# Changing a nanobody against dUTPase, variant by variant

The target is dUTPase from Apilactobacillus: MFNFEEMLKKSVADFRLSEQKSNFAVNKNNRLQKAYINLDISLSRLAKDSKRFSILSNSNMNIDITNYKNTMIKDFTESMNLFFLVANLKNWNHLIIISDDEQNKLFKNKADKEFSNVYLVIKKMMINSFFNHSEKDFTYAWKIFNKFGIVDMNLSIDDISKEFFNKN

The starting nanobody, numbered sequentially along its chain: EVQLVESGGGLVQPGGSLTLSCAASGFTFSDSIMAWYRQAPGKKRELVAAILRYDLQLYMDSVKGRFTISRDNAKNSVYLQMNSLRAEDTAVYYCARFKDLSGEVASWGQGTLVTVSS

Folding the sequences together gives this model.
């Protein structure tokens, strides 16, 4: 299971360190909008790199197994960090914490035959949480995003956790 | 009961071609990640190719351009087309079902021997 408490602590610490290193005078009026836009970009990158939504099919594309896995883990982890950033800016950190029991139930769901719809629902609920200030829509987007990665994309919790905590 | 049964192995000359088949039963085949592994004598079993949901194909570097993985969901079967075979391709080839993209295998077949020799 994910240790979201430890992940969130690391993400908050990393964000504060990044602000200290930046000579950027943070414009608080635009921070939330920029965080949502970057979350949107990161989700789109995950979808693009998954190779699962291509309109132009190429069955002879020789994709390297190791590179594919590493790219997917990296893109998923980037989106996780941006979910954490949005939560921190909205004082929604408590919505990130999903108990081990709830994670077990979430990750036992079957892979969705309407796979593309799941991705679009994540985008819809994430964007609604910005416009409607909706904790429920944010929580739903976060839960479905984690299900999408683990169940629909078959990503490993251990691989994601190792990438997230990067031993540098 | 999950079963994976390989066929199509045999003796072939260098530069030749062979098609391996794996018949699957006991699980929802169309939802699964299927893979081919091989094990040469005295060597570790290694991943050769994988096919994900919606037929995304992944390969190890040494077989790219020579091998093609495919699946037929109507026949619950996965295939490995092997072209331009080399002596180093000699191995027992195993059909496998992945648990996830970590490479953890949930189910193995019994294997089929491919020998590339003059």
């Amino acid at each position: 299971m994910f240790n979201f408490e430890e992940m969130l602590k690391k993400s908050v610490a990393d964000f504060r360190l990044s602000e200290q290193k930046s000579n950027f005078a943070v414009n608080k009026n635009n921070r939330l909008q920029k965080a949502y836009i970057n979350l949107d970009i990161s989700l789109s990158r995950l979808a693009k790199d998954s190779k699962r939504f291509s309109i132009l099919s190429n069955s002879n594309m020789n994709i390297d197994i190791t590179n594919y896995k590493n790219t997917m883990i990296k893109d998923f982890t980037e989106s996780m960090n941006l979910f954490f950033l949005v939560a921190n800016l909205k004082n929604w950190n408590h919505l990130i914490i999903i108990s081990d029991d709830e994670q077990n139930k979430l990750f036992k769901n079957k892979a969705d035959k309407e796979f593309s719809n799941v991705y679009l629902v994540i985008k819809k609920m994430m964007i609604n949480s910005f416009f409607n200030h909706s904790e429920k829509d944010f929580t739903y987007a976060w839960k479905i995003f984690n299900k999408f990665g683990i169940v629909d994309m078959n990503l490993s919790i251990d691989d994601i956790s190792k990438e997230f905590f990067n031993k540098n | 009961e999950v079963q994976l049964v390989e066929s199509g192995g045999g003796l072939v000359q260098p530069g030749g071609s062979l098609t391996l088949s794996c018949a699957a039963s006991g699980f929802t085949f169309s939802d699964s990640i299927m893979a081919w592994y091989r094990q040469a004598p005295g060597k570790k079993r290694e991943l050769v190719a994988a096919i994900l949901r919606y037929d995304l194909q992944l390969y190890m570097d040494s077989v790219k351009g020579r091998f093609t993985i495919s699946r037929d969901n109507a026949k619950n079967s996965v295939y490995l087309q092997m072209n331009s075979l080399r002596a180093e391709d000699t191995a027992v080839y195993y059909c496998a079902r992945f648990k996830d993209l970590s490479g953890e295998v949930a189910s193995w077949g019994q294997g089929t021997l491919v020998t590339v020799s003059s």

All structures and binding outcomes here are computed predictions, with nothing measured in the lab.

1. Leu101→Asn and Ser102→Asp, in the binder's CDR3 loop, reduce predicted binding. In the parent sequence, Leu101 rests against target Tyr68 and Asn154 and shares a backbone hydrogen bond with the latter, while Ser102 only grazes the target. The variant has no reliable placement. Lost hydrophobic contact or a new negative charge near target Asp159 could be responsible.

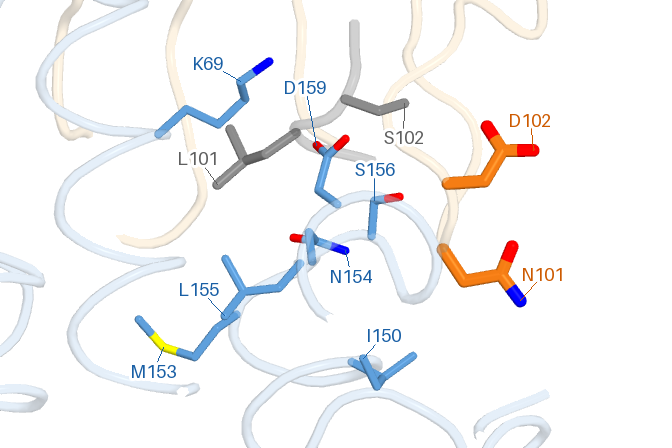
Leu101→Asn and Ser102→Asp, overlaid on the parent's pose near target Lys69, Asn154 and Asp159, with old side chains gray, new ones orange and target residues blue. Only one of the repeated predictions is pictured each time, with dashes for its possible hydrogen bonds; a bond that most other predictions lack is treated as absent in the text.

2. With Leu56→Tyr in CDR2, predicted affinity falls sharply. The leucine lies against target Lys51, Arg52 and Tyr68, whereas the tyrosine variant cannot be placed with confidence. This spot may be a poor home for a polar hydroxyl.

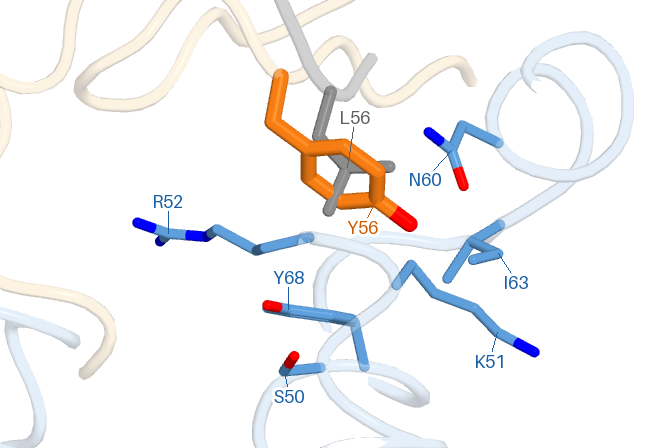
Leu56→Tyr beside target Lys51, Arg52 and Tyr68.

3. Leu101→Ile in CDR3 comes out far behind in the prediction. Leucine's contacts with target Tyr68 and Asn154 give way to an uncertain binding arrangement. Isoleucine is just as large and similarly hydrophobic but branches closer to the backbone, which suggests that shape matters here.

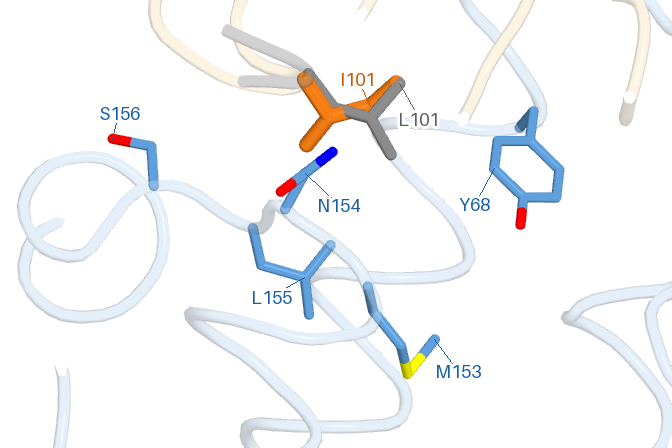
Leu101→Ile beside target Tyr68 and Asn154.

4. Leu52→Val, Arg53→Tyr and Tyr59→Val, all in CDR2, together rank worse. In the parent sequence, Leu52 meets target Arg52 and Tyr68, Arg53 hydrogen-bonds to target Val151, Asp152 and Asn154, and Tyr59 pairs its backbone with target Ile63 and Ile65. No dependable complex emerges, and no single change can be blamed.

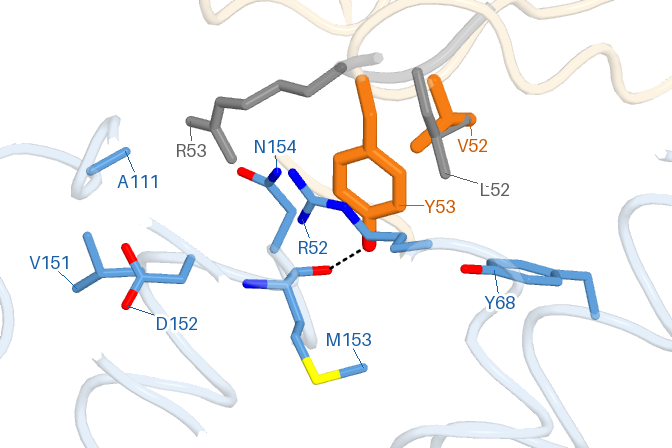
Arg53→Tyr and Leu52→Val near target Arg52, Tyr68, Asp152 and Asn154.

5. Leu52→Ile, Tyr54→Gly and Tyr59→Gln in CDR2 leave predicted binding about unchanged. Ile52 keeps leucine's partners, Gly54 gives up the ring's contact with target Phe115, and Gln59 retains the backbone bond to target Ile63 but not Ile65. Binder Arg53 trades its bond to target Val151 for a salt bridge with Asp152, and binder Asp61 no longer sits close to the like-charged target Asp64. Gains and losses may cancel, and the parent sequence stays.

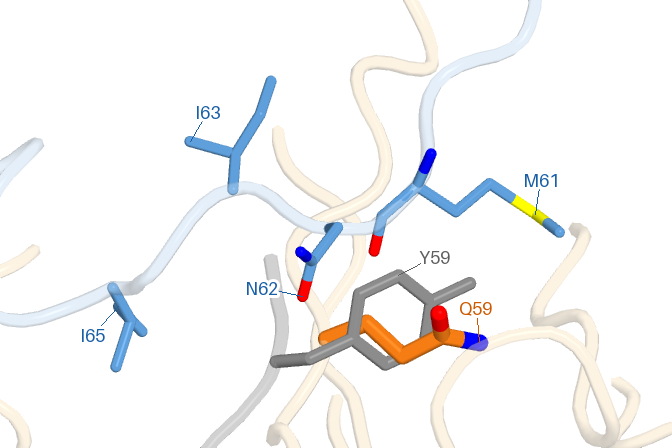
Tyr59→Gln alongside target Asn62, Ile63 and Ile65.

6. Ser102→Arg in CDR3 is disfavored by the calculation. The small serine just brushes target Lys69, Ser156 and Asp159, and with arginine the binder's position becomes uncertain. Bulk or repulsion from Lys69 may outweigh any attraction to Asp159.

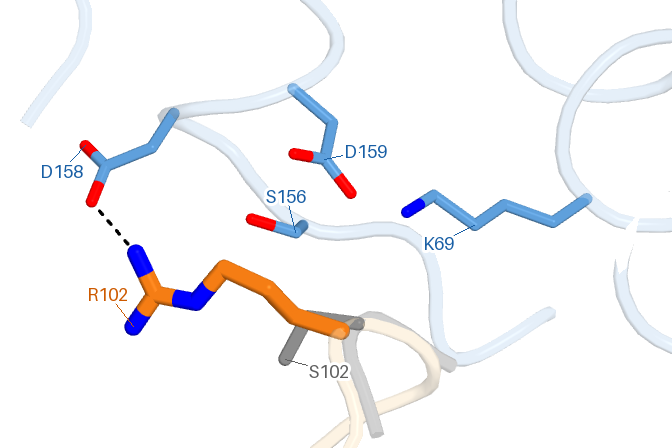
Ser102→Arg near target Lys69, Ser156 and Asp159.

7. Leu56→Asn and Tyr59→Met in CDR2 greatly reduce predicted binding. The variant has no convincing fit to inspect. A polar amide plausibly suits the space among target Lys51, Arg52 and Tyr68 less well than leucine, echoing the tyrosine result, though removing Tyr59 from beside target Asn62 may contribute.

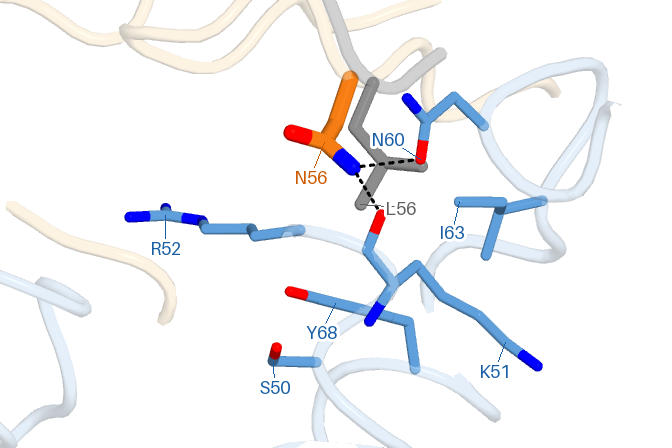
Leu56→Asn beside target Lys51, Arg52 and Tyr68.

8. Leu52→His in CDR2 with Ser102→Met in CDR3 ranks far worse. Histidine puts a polar ring where leucine met target Arg52 and Tyr68, and methionine lengthens a side chain that only skimmed the surface. Either could disturb the fit, but the modelled complex is too uncertain to say which.

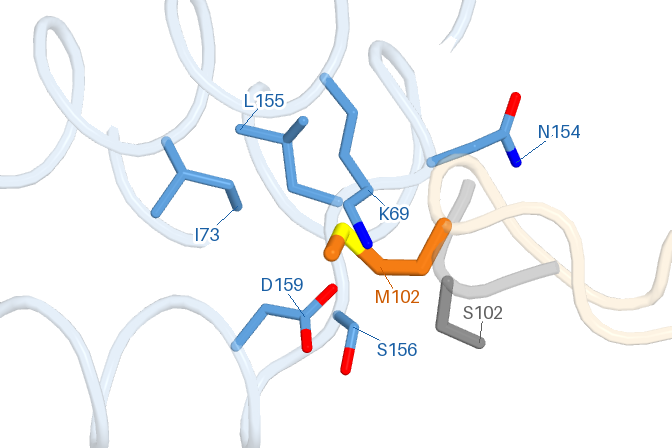
Ser102→Met, overlaid on the parent's pose near target Lys69, Ser156 and Asp159.

9. Leu56→Phe in CDR2 comes out about level in the prediction. Phenylalanine keeps leucine's contacts with target Lys51, Arg52 and Tyr68 and also reaches Asn60 and Ile63. Since a ring fits, tyrosine's trouble probably lies in its hydroxyl. The wider contact brings no clear advantage, so leucine stays.

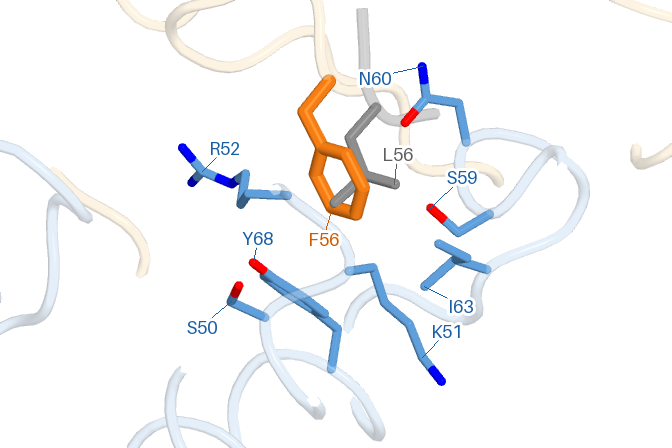
Leu56→Phe among target Lys51, Arg52, Asn60, Ile63 and Tyr68.

10. With Tyr54→Arg in CDR2 and Ser102→Phe in CDR3, predicted affinity falls. The first replaces a ring lying on target Phe115 with a positive charge near target Arg52, and the second again enlarges the small serine. Repulsion and crowding are both possible, but no trustworthy placement separates them.

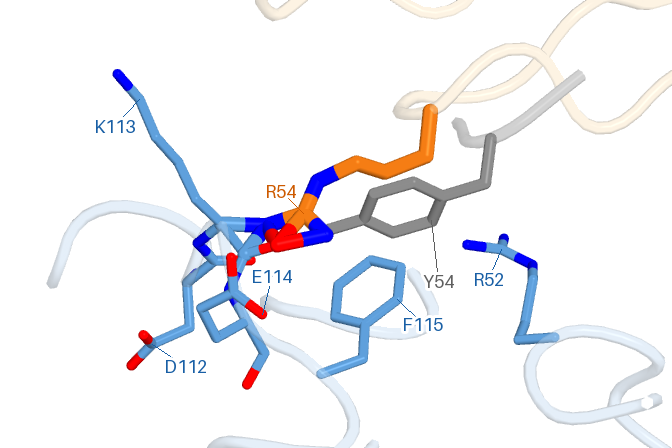
Tyr54→Arg near target Arg52, Asp112 and Phe115.

11. Tyr54→Gly, Leu58→Val and Tyr59→Gly in CDR2 make little difference to predicted binding. Val58 still touches target Ile63 and Ile65 but loses Tyr68. Gly54 leaves target Phe115, which binder Arg53 now contacts. Gly59 keeps the backbone bond to target Ile63, suggesting that this position works largely through its main chain. The changes are not carried forward.

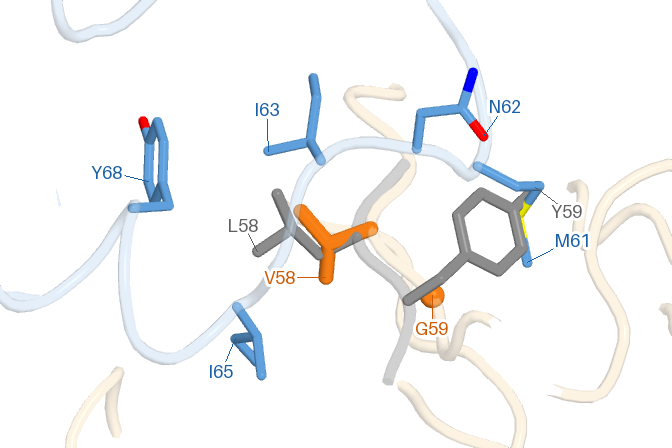
Tyr59→Gly and Leu58→Val alongside target Ile63, Ile65 and Tyr68.

12. Leu52→Ile and Leu58→His in CDR2, plus Asp100→Tyr in CDR3, are strongly disfavored by the calculation. The binder finds no well-defined position. Ile52 is tolerated in variant 5, so suspicion falls on the other two: histidine brings polarity where leucine meets target Ile63, Ile65 and Tyr68, and tyrosine adds bulk where aspartate meets target Ser156.

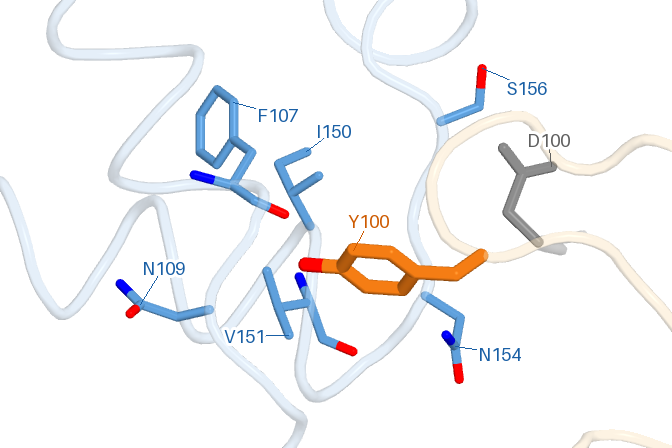
Asp100→Tyr, overlaid on the parent's pose near target Val151, Asn154 and Ser156.

13. Ile33→Val in CDR1 and Gln57→Pro in CDR2 improve predicted binding, and this variant becomes the parent sequence. Valine touches target Asn154 more lightly than isoleucine. Glutamine skims target Asn60, Met61 and Ile63, and proline skims only the last. These contacts do not explain the gain, though proline might stiffen CDR2 in a useful shape.

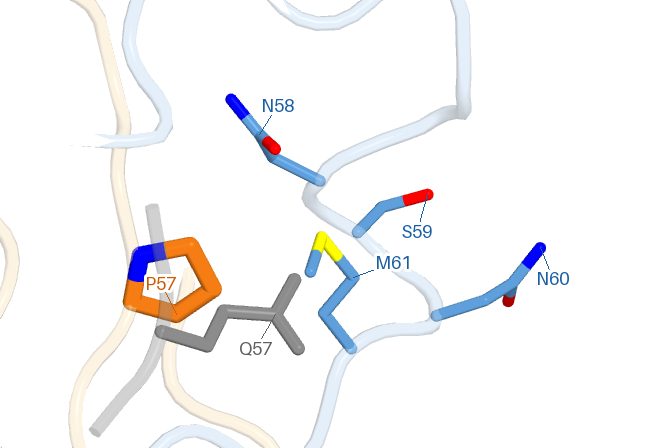
Gln57→Pro near target Asn60 and Met61.

14. Arg53→Thr in CDR2 ranks about the same as the new parent sequence. Threonine loses arginine's contacts with target Ala111 and Val151, keeps a hydrogen bond to the Asp152 backbone and adds one to Asn154. Next door, binder Tyr54 gains contact with target Asp112 and hydrogen-bonds to Asp152. The exchange appears even, and the variant is set aside.

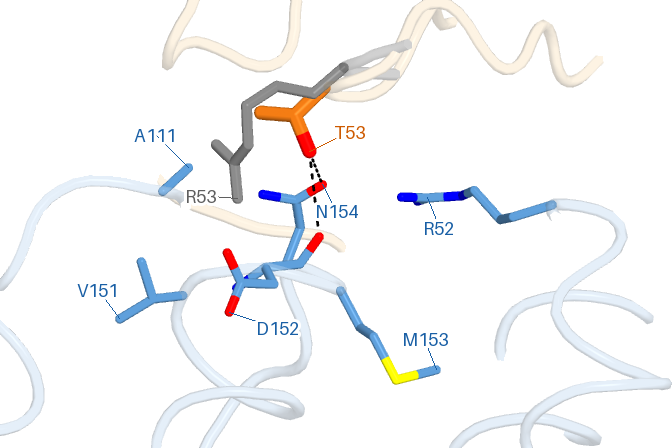
Arg53→Thr near target Ala111, Val151, Asp152 and Asn154.

15. When Arg53→Thr joins Gly103→Phe and Ala106→Leu in CDR3, predicted affinity rises sharply, and all three enter the parent sequence. Thr53 again bonds to target Asp152 and Asn154, and Tyr54 again engages target Asp112 and Asp152. Phe103 lies against target Ile65 and Lys69, where glycine made no lasting contact, while position 106 has no steady partner before or after. Since Thr53 alone is neutral, the new ring's nonpolar contact is the likeliest explanation, although no variant isolates it.

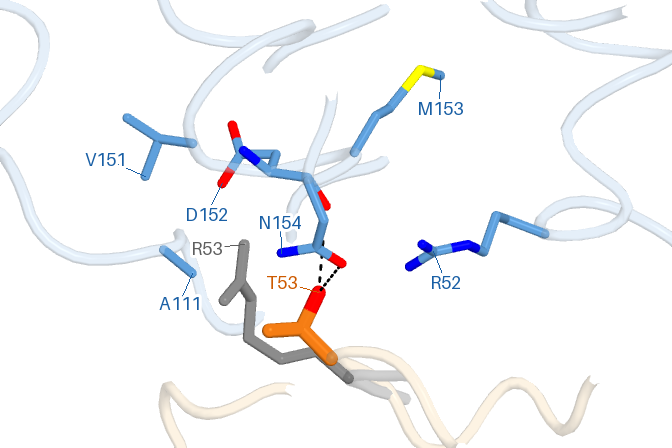
Arg53→Thr near target Arg52, Asp152 and Asn154.

16. Tyr54→Ile in CDR2 with Leu101→Asn in CDR3 comes out far behind in the prediction. Ile54 touches target Arg52 but loses tyrosine's contact with Phe115 and its hydrogen bonds to Asp112 and Asp152. Asn101 keeps a bond to target Asn154 but no longer covers Tyr68, and binder Thr53 loses its bonds to target Arg52 and Asp152. Both changes remove contacts, so they may share the cost, and neither is kept.

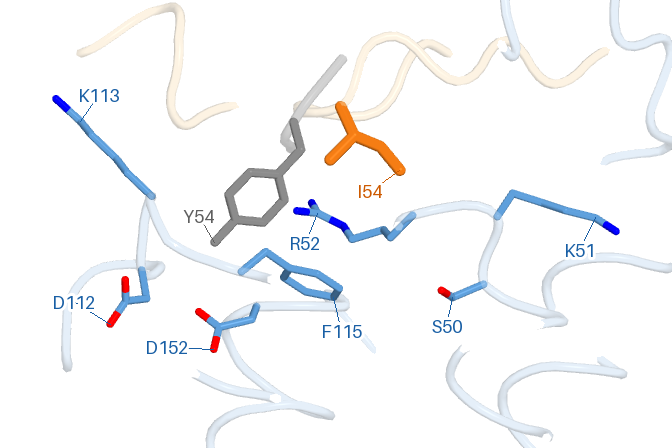
Tyr54→Ile near target Arg52, Asp112, Phe115 and Asp152.

17. Phe98→Val in CDR3 is favored by the calculation and is kept. Neither side chain makes steady contact with the target, and binder Phe103 actually loses its contact with target Lys69. The contacts offer no explanation, though an indirect effect on the loop's shape is possible.

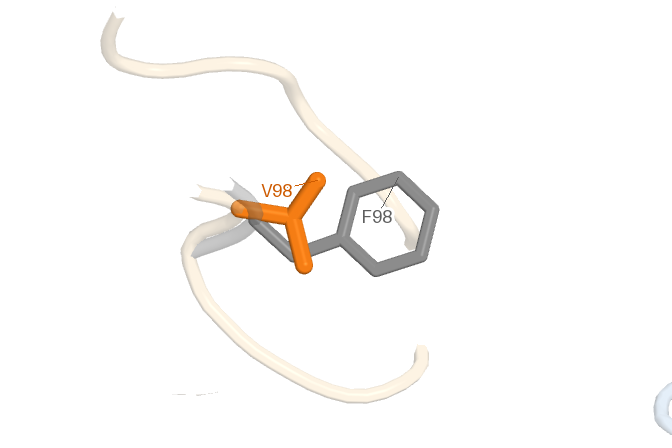
Phe98→Val, with no target residue close enough to draw.

Variant 17 is the best design overall, far ahead of the start in the prediction. It carries Ile33→Val, Arg53→Thr, Gln57→Pro, Phe98→Val, Gly103→Phe and Ala106→Leu, and its interface is modelled with confidence.

The final sequence: EVQLVESGGGLVQPGGSLTLSCAASGFTFSDSVMAWYRQAPGKKRELVAAILTYDLPLYMDSVKGRFTISRDNAKNSVYLQMNSLRAEDTAVYYCARVKDLSFEVLSWGQGTLVTVSS

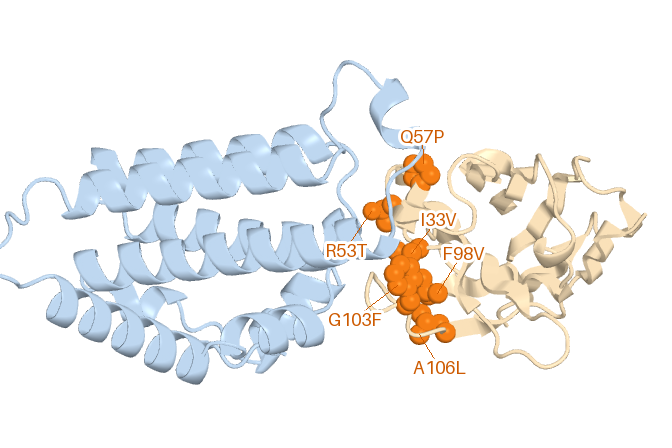
The final complex, with the target pale blue, the binder pale orange and side chains that differ from the start as orange spheres.

Against this target, the predictions favor hydrophobic side chains around target Ile63, Ile65 and Tyr68. Binder leucines 47, 52, 56, 58 and 101 supply them, joined by Phe103. Position 56 also accepts phenylalanine, whereas position 101 does not tolerate even isoleucine.

Beside that patch, the predictions favor hydrogen-bonding side chains: threonine or arginine at binder position 53 for target Asp152 and Asn154, and, alongside Thr53, tyrosine at 54 for target Asp112, Phe115 and Asp152. Backbone bonds from binder positions 59 and 101 complete the interface. Val98 and the pairing of Val33 with Pro57 are favored for reasons the contacts do not reveal.

The calculation argues against polar groups at binder position 56 and arginine in place of Ser102. Polar residues at 52, 58 or 101, tyrosine at 100 and other replacements for Ser102 also look unpromising, though that evidence comes only from combined changes.